# Nanobody mutants against a DUF3842 family protein

Target, a DUF3842 family protein: MLKIAVIDGQGGGIGSYIIKSLREAFGDKIEILALGTNAAATANMMKCKANKGASGENAIIWNVKKVDLILGPLSILVSNGMMGELTSKMAEAIGSSPARKILLPINQEGIDIIGFIKEPLPHLVEKLILHIKEEFNV

Starting nanobody, numbered sequentially along the chain: QVQLVESGGGLVQAGGSLRLSCAASGFTFSFAYFYWYRQAPGKEREWVAAITPSGRSTEYADSVKGRFTISRDNAKNTVYLQMNSLKPEDTAVYYCYVIGAGFYWGQGTQVTVSA

Computed backbone of the complex, before any changes:
Amino acid sequence: MLKIAVIDGQGGGIGSYIIKSLREAFGDKIEILALGTNAAATANMMKCKANKGASGENAIIWNVKKVDLILGPLSILVSNGMMGELTSKMAEAIGSSPARKILLPINQEGIDIIGFIKEPLPHLVEKLILHIKEEFNV
Amino acid sequence: QVQLVESGGGLVQAGGSLRLSCAASGFTFSFAYFYWYRQAPGKEREWVAAITPSGRSTEYADSVKGRFTISRDNAKNTVYLQMNSLKPEDTAVYYCYVIGAGFYWGQGTQVTVSA
Repeated sequence: MLKIAVIDGQGGGIGSYIIKSLREAFGDKIEILALGTNAAATANMMKCKANKGASGENAIIWNVKKVDLILGPLSILVSNGMMGELTSKMAEAIGSSPARKILLPINQEGIDIIGFIKEPLPHLVEKLILHIKEEFNV
Repeated sequence: QVQLVESGGGLVQAGGSLRLSCAASGFTFSFAYFYWYRQAPGKEREWVAAITPSGRSTEYADSVKGRFTISRDNAKNTVYLQMNSLKPEDTAVYYCYVIGAGFYWGQGTQVTVSA
């Protein structure tokens, strides 16, 4: 069973939308771990039917080693991202994880990605779902 | 209870302008991502514009770039769509959509652009 960590901070909106879309596409064929930088983000992600949730720096550091796939906004790799909610230790742990990272370039102020065409979150998540279907044969 | 109430629609001649409003309540507005969508008769609902929680980043469908502007007022819990240089093909029901603590559609407001 594919184990997926969805990581988000602030209000958990991006993470929640990803989880909603994962459940719509894959049902119970996947295990989703909601990892928030704060409890509100985690709670909102859990409402979208993640299997388990945990919050905070140590939870993120501990759990990113134990999953196959990490999803979330690109800012989860950025030290002091999300208005400082994403610590350097979190960013290091996520980046050093052996898990495949498939990230959405949403809300990453101060970062320009050459060759990237901006798209709204729902369009990006549709592409994310198709990518997972193709690569992981879910 | 979450509510999204669109207003500002109506009948306008081609080349005219309208300003749509989406008044939001029942959730933390400042964390929410807002979108405008539209649906013409017999067509699928299509994305029009997007705005981030801070209001600093906006994005538009190619068909409306340079004519439409999305904005938000976090003090009034309201999102706007300023529509300029309107064309008959802009005729549709316009919907506000929010991604935040949940995912909600408004009821829509009709925009009709006559030749």

All structures here are computed, and every verdict on binding is a prediction drawn from them, not a measurement.

## 1. Y33S

Would Y33S make the starting nanobody, our first reference, a worse or better binder in the model? Much worse. In CDR1, Tyr33 packs on target Ile14 and hydrogen-bonds to Asn107. The mutant has no reliable pose, perhaps because serine is too short to fill the ring's space.

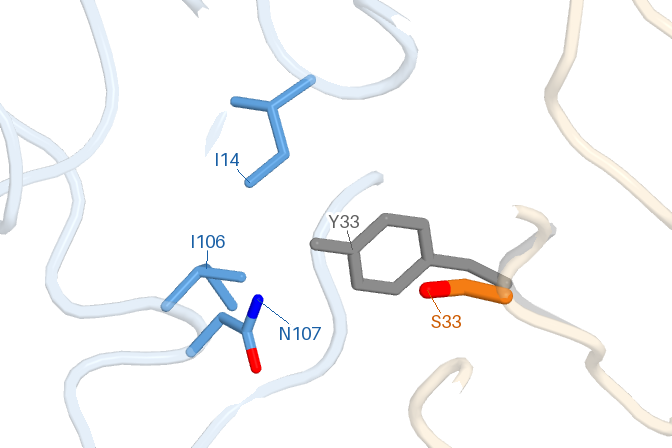
Y33S overlaid on the reference pose near target Ile14, Ile106 and Asn107, with the old side chain gray, the new orange and target residues blue. Here and below, any dashes link polar atoms that lie close in one sampled model; the discussion ignores those that don't recur across predictions.

## 2. F103T

Does F103T weaken or strengthen the predicted grip? It weakens it sharply. Phe103 of CDR3 lies against the target's helical residues Ser16, Tyr17, Lys20 and Cys48. Threonine probably cannot span this patch, and the docking becomes uncertain.

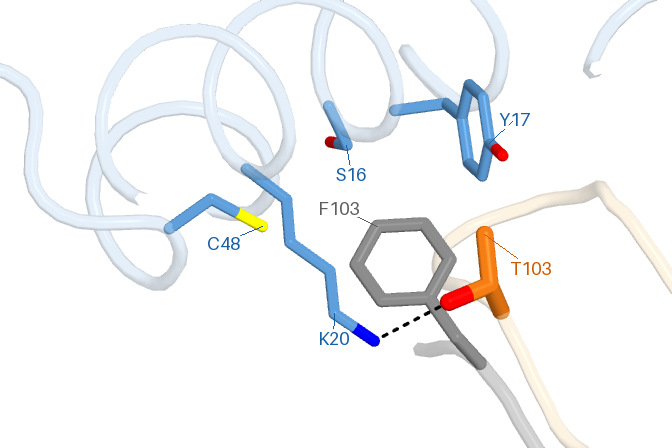
F103T beside target Ser16, Tyr17, Lys20 and Cys48.

## 3. F103M

Is F103M bad news for predicted binding? Yes, though less so than threonine. No dependable pose emerges. Methionine is long and hydrophobic, so it may cover some of the same patch, but it lacks a flat, rigid face.

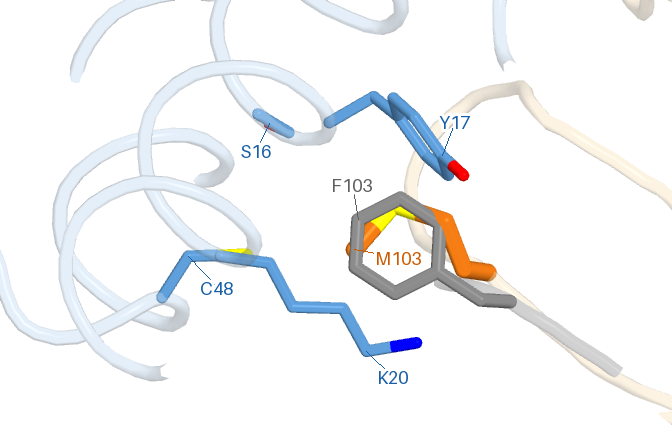
F103M with target Ser16, Tyr17, Lys20 and Cys48.

## 4. Y33T and I99M

Would Y33T with I99M make modelled binding worse or better? Far worse, with no settled pose. Threonine removes the ring beside target Ile14. Methionine replaces the branched CDR3 residue Ile99, which nestles against target Tyr17, Leu121 and Pro122. Either replacement could be responsible.

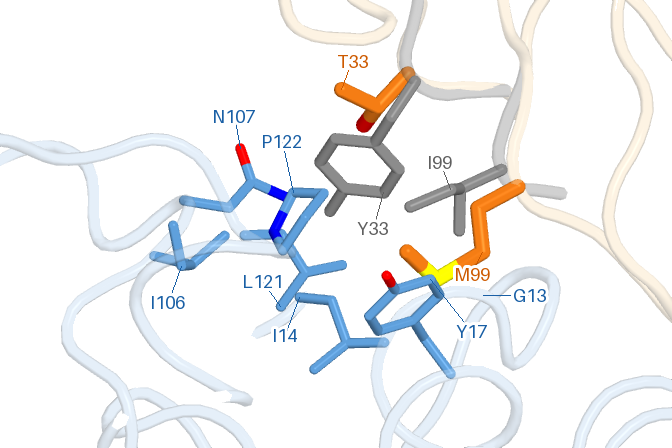
Y33T and I99M overlaid on the reference pose, with target Ile14, Tyr17, Asn107, Leu121 and Pro122 among the residues drawn.

## 5. G100P

Is G100P expected to loosen or tighten the hold? It loosens it greatly. Gly100 in CDR3 only grazes target Gly13 and Ser16. The mutant cannot be placed reliably, possibly because proline adds bulk and restricts the loop's backbone.

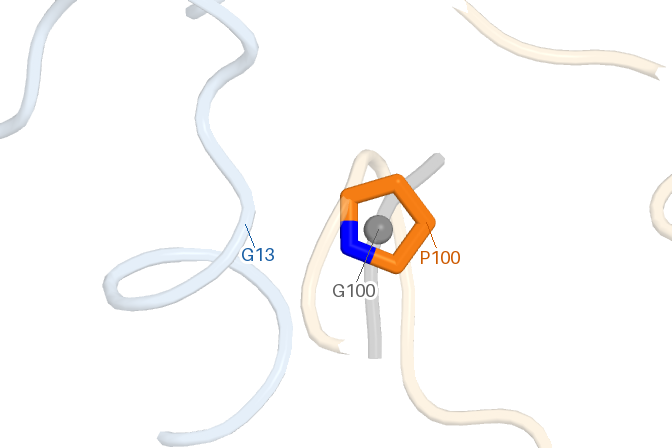
G100P near target Gly13.

## 6. F103P

Does F103P spell trouble for computed binding? Yes, serious trouble, and the pose is unresolved. Proline is nonpolar, but its ring folds back onto the backbone and probably cannot reach across target Tyr17 and Lys20 as Phe103 does.

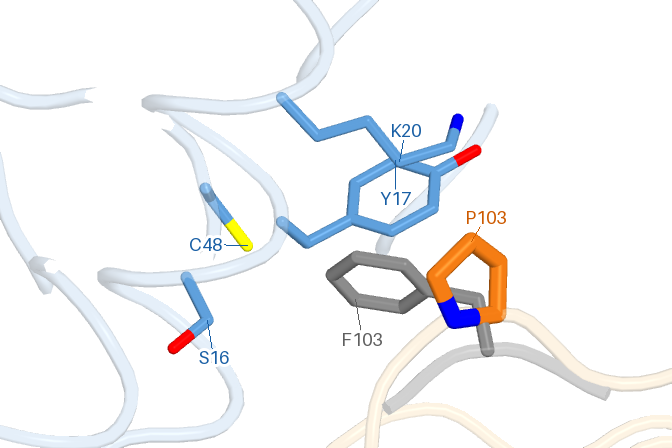
F103P overlaid on the reference pose beside target Ser16, Tyr17, Lys20 and Cys48.

## 7. G102D

Would G102D leave predicted binding worse or better? Worse, and the docking is uncertain. Gly102 in CDR3 has no lasting contact with the target, so lost contacts do not explain this. The loop may need glycine's flexibility.

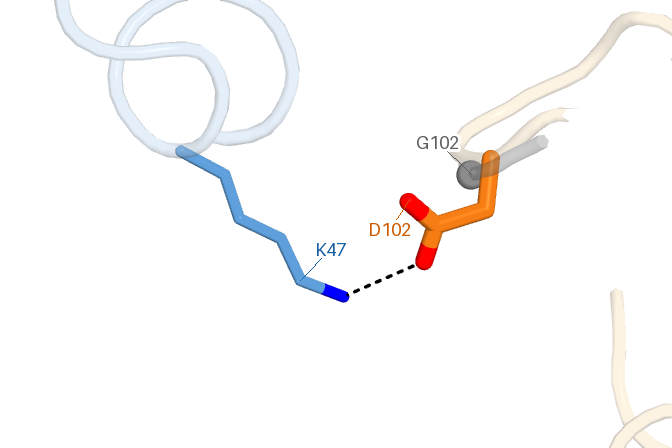
G102D near target Lys47.

## 8. G100D

Does G100D weaken or strengthen the modelled grip? It weakens it severely, leaving no trustworthy pose. Aspartate brings bulk and charge where Gly100 skims target Gly13 and Ser16. Together with proline, it suggests little room for a side chain here.

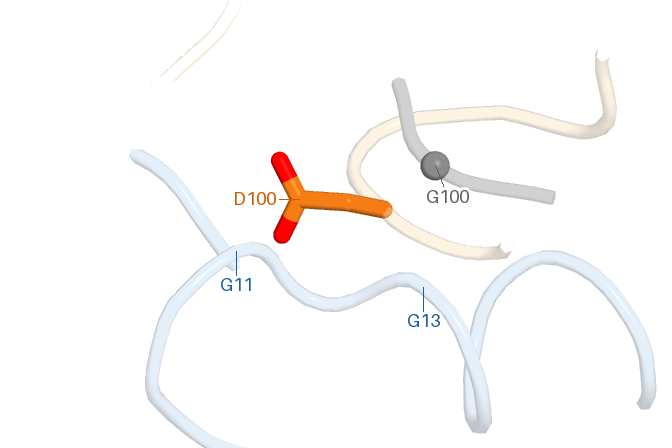
G100D near target Gly11 and Gly13.

## 9. T52I

Is T52I bad news for predicted binding? No, it is good news, and this mutant becomes the reference. Thr52 in CDR2 only brushes target Asn107, whereas Ile52 packs on Glu109 in the same loop. Glutamate has a nonpolar stem, which may suit the larger hydrophobic side chain.

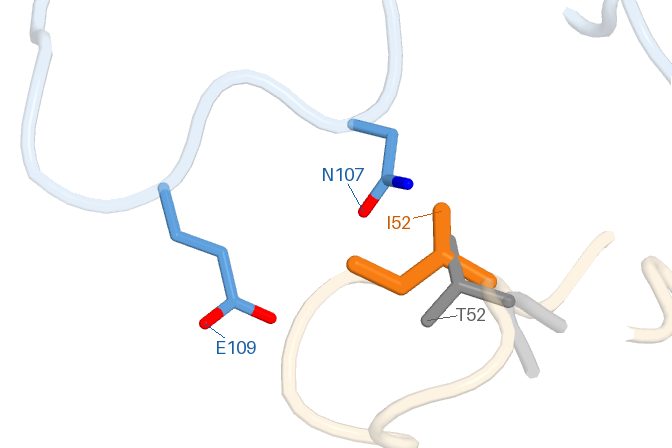
T52I beside target Asn107 and Glu109.

## 10. F31L

Would F31L make the nanobody a worse or better binder in the model? Better, so it joins T52I in the reference. In CDR1, both Phe31 and Leu31 rest on target loop residues Gln10 and Gly11. The unchanged partners leave the gain unexplained, though leucine may fit more comfortably.

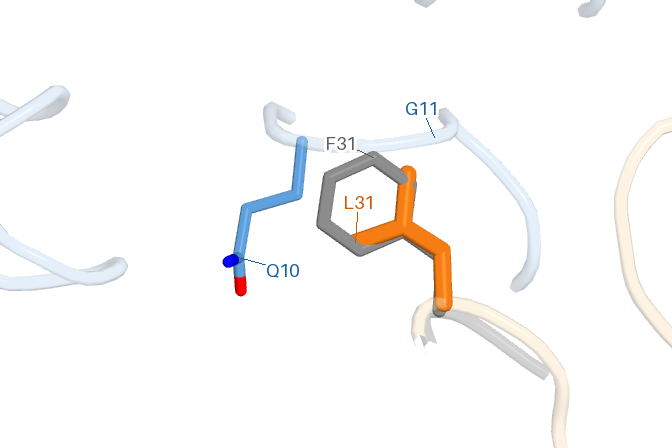
F31L beside target Gln10 and Gly11.

## 11. S57H and G100A

Do S57H and G100A together loosen or tighten the predicted hold? They loosen it greatly, and no clear pose remains. Histidine replaces the CDR2 serine that hydrogen-bonds to target Lys118, while alanine adds a methyl group near target Gly13. Crowding at position 100 would fit the earlier mutants, but the two effects cannot be separated.

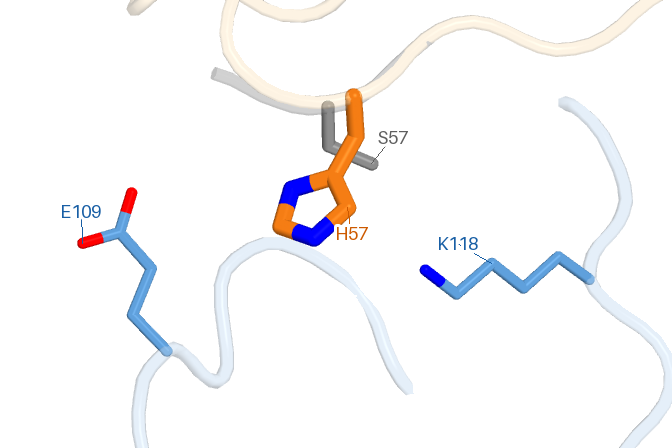
S57H near target Glu109 and Lys118.

## 12. F103N

Is F103N a setback for computed binding? Yes, a large one, with no credible docking. Small, polar asparagine seems a poor substitute for a ring lying across target Ser16, Tyr17, Lys20 and Cys48. Methionine's milder loss suggests that size and hydrophobicity both count.

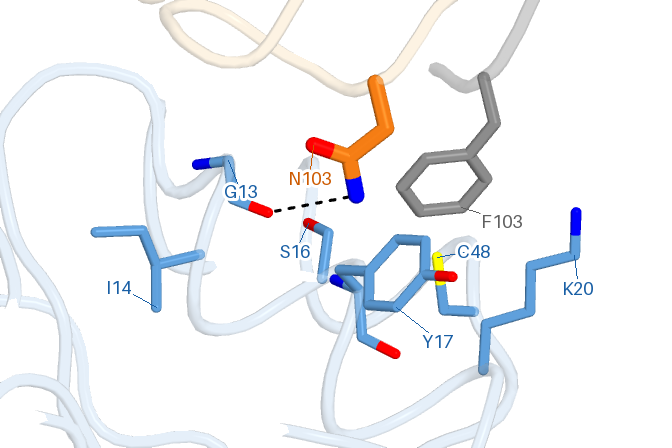
F103N among target Gly13, Ile14, Ser16, Tyr17, Lys20 and Cys48.

## 13. Y33F and Y35L

Would Y33F with Y35L make predicted binding worse or better? Better, and both enter the reference. Phe33 gives up the hydrogen bond to target Asn107 but packs on Ile14, Ile106 and Asn107. Also in CDR1, Leu35 keeps Tyr35's contact with target Pro122 and loses the one with Pro120.

Neither replacement can be credited alone. Still, comparison with Y33S suggests that the ring at position 33 matters more than its hydroxyl.

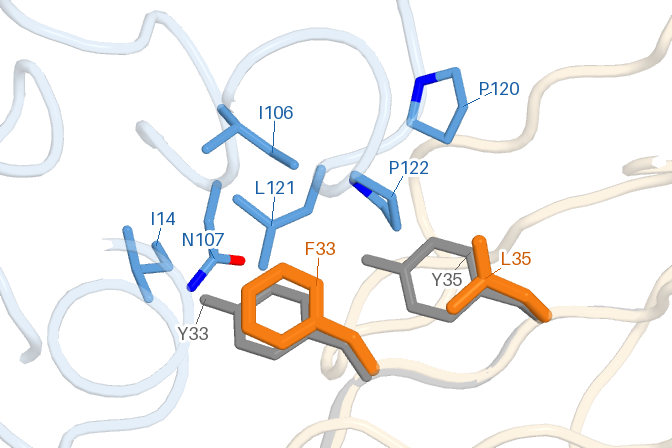
Y33F and Y35L with target Ile14, Ile106, Asn107, Pro120, Leu121 and Pro122.

## 14. I99F

Does I99F weaken or strengthen the computed grip? It weakens it markedly, and the pose becomes unreliable. In this reference, Ile99 fits among target Gly13, Tyr17, Leu121 and Pro122. Phenylalanine is also hydrophobic, so its size or shape is the likely problem.

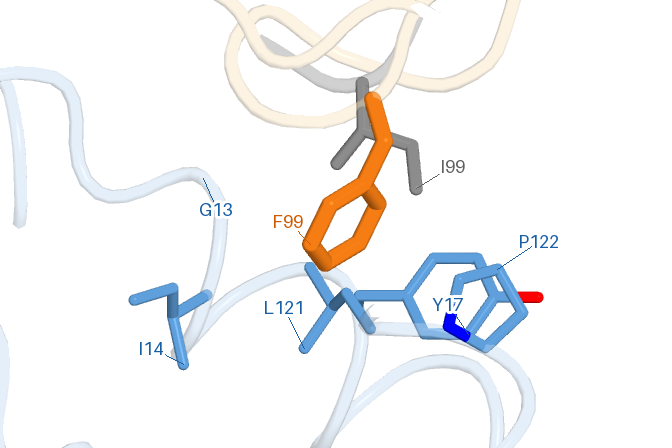
I99F overlaid on the reference pose among target Gly13, Ile14, Tyr17, Leu121 and Pro122.

## 15. I52S

Is I52S bad news for modelled binding? Yes, very bad. Ile52 now only lightly touches target Ile106 and Asn107. Ser52 keeps just the faint Asn107 contact, while binder Glu59 gains packing on target Glu119. These shifts hardly explain so large a drop, but isoleucine's advantage over both serine and threonine points to a preference for nonpolar bulk.

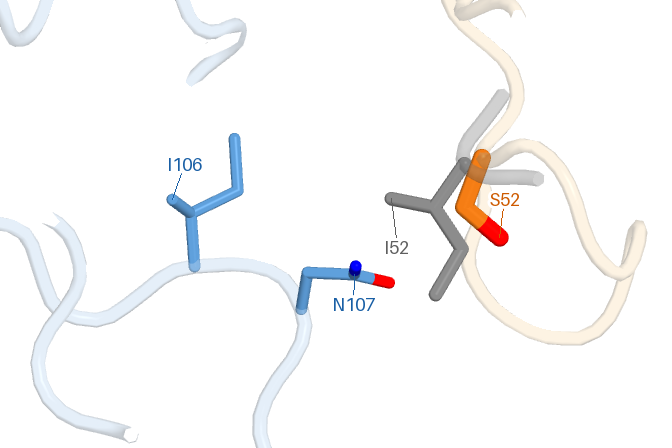
I52S beside target Ile106 and Asn107.

## 16. P53T

Would P53T make predicted binding worse or better? Far worse, with no dependable pose. Pro53 makes only glancing contact with target Asn107, so its value may lie in holding CDR2 in shape.

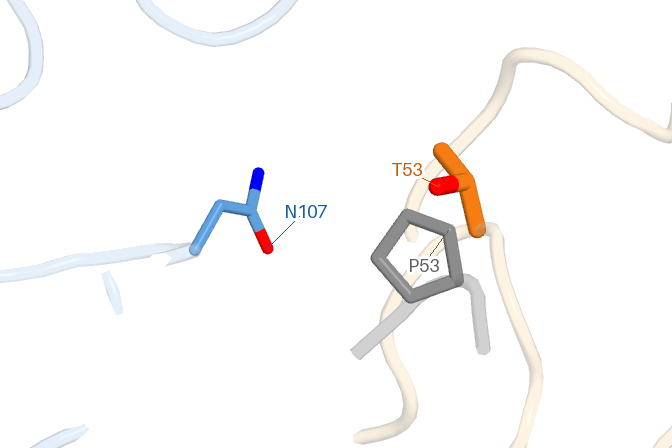
P53T near target Asn107.

## 17. Y97K

Is Y97K expected to loosen or tighten the hold? It loosens it greatly, and the docking is unresolved. Tyr97, at the base of CDR3, only skims target Tyr17, too little to explain the loss. A flexible, charged lysine may support the loop less well than a ring.

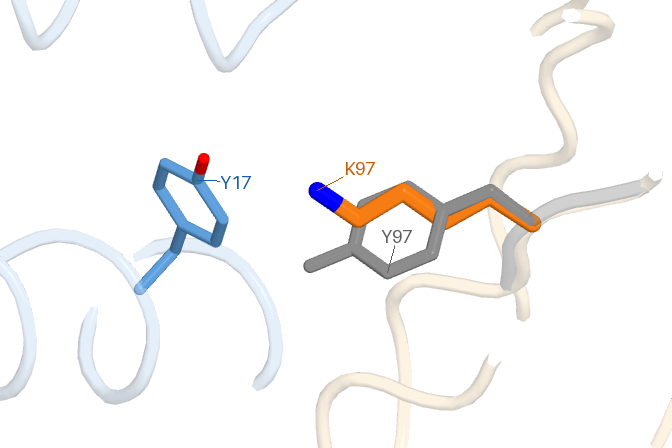
Y97K overlaid on the reference pose near target Tyr17.

## 18. Y97R

Does Y97R spell trouble for predicted binding? Yes, it brings a large loss and an uncertain pose. Arginine, like lysine, puts a positive charge in place of the ring near target Tyr17. Either the charge or the missing ring could be the cause.

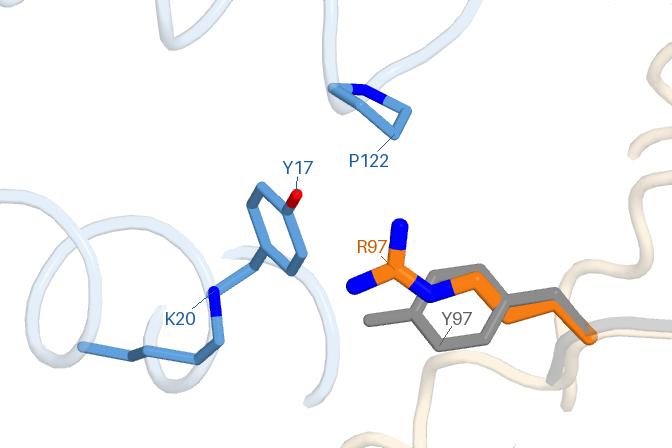
Y97R near target Tyr17, Lys20 and Pro122.

## What does this target want from a binder?

The best design carries F31L, Y33F, Y35L and T52I. It is predicted to bind far better than the starting nanobody, with a confidently modelled interface.

Its sequence: QVQLVESGGGLVQAGGSLRLSCAASGFTFSLAFFLWYRQAPGKEREWVAAIIPSGRSTEYADSVKGRFTISRDNAKNTVYLQMNSLKPEDTAVYYCYVIGAGFYWGQGTQVTVSA

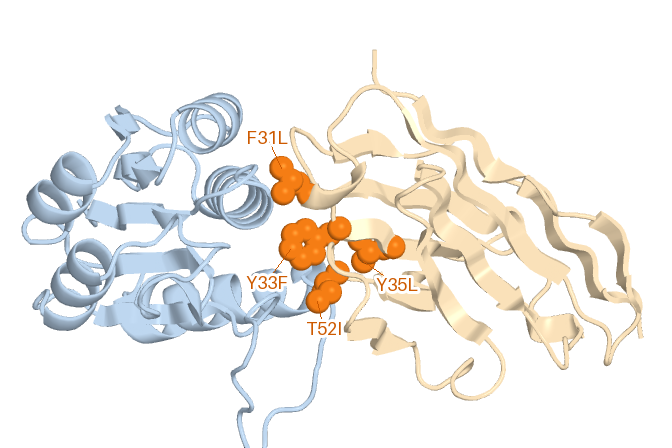
The final complex, with the target pale blue, the binder pale orange and side chains that differ from the start as orange spheres.

The predictions favor closely fitted hydrophobic side chains. Against the target's helices, they favor the ring of Phe103 across Ser16, Tyr17, Lys20 and Cys48, and the compact, branched Ile99 among Gly13, Tyr17, Leu121 and Pro122. In CDR1, they favor Leu31 on target Gln10 and Gly11, and the pairing of Phe33 on target Ile14, Ile106 and Asn107 with Leu35 on target Pro122. In CDR2, isoleucine at position 52 is preferred to small polar residues.

Other modelled contacts come from binder positions that were never varied. Trp47 packs on target Pro120 and His123, Ala50 packs on Pro120, and Arg56 forms a salt bridge with Glu109. Target Lys118 packs against binder Glu59 and hydrogen-bonds to the backbone of binder Thr58.

The predictions disfavor losing the ring at binder position 33 or 103, adding one at 99, or putting a positive charge at 97. They also favor keeping Pro53, Gly100 and Gly102, which make little or no contact with the target but may shape the loops that do.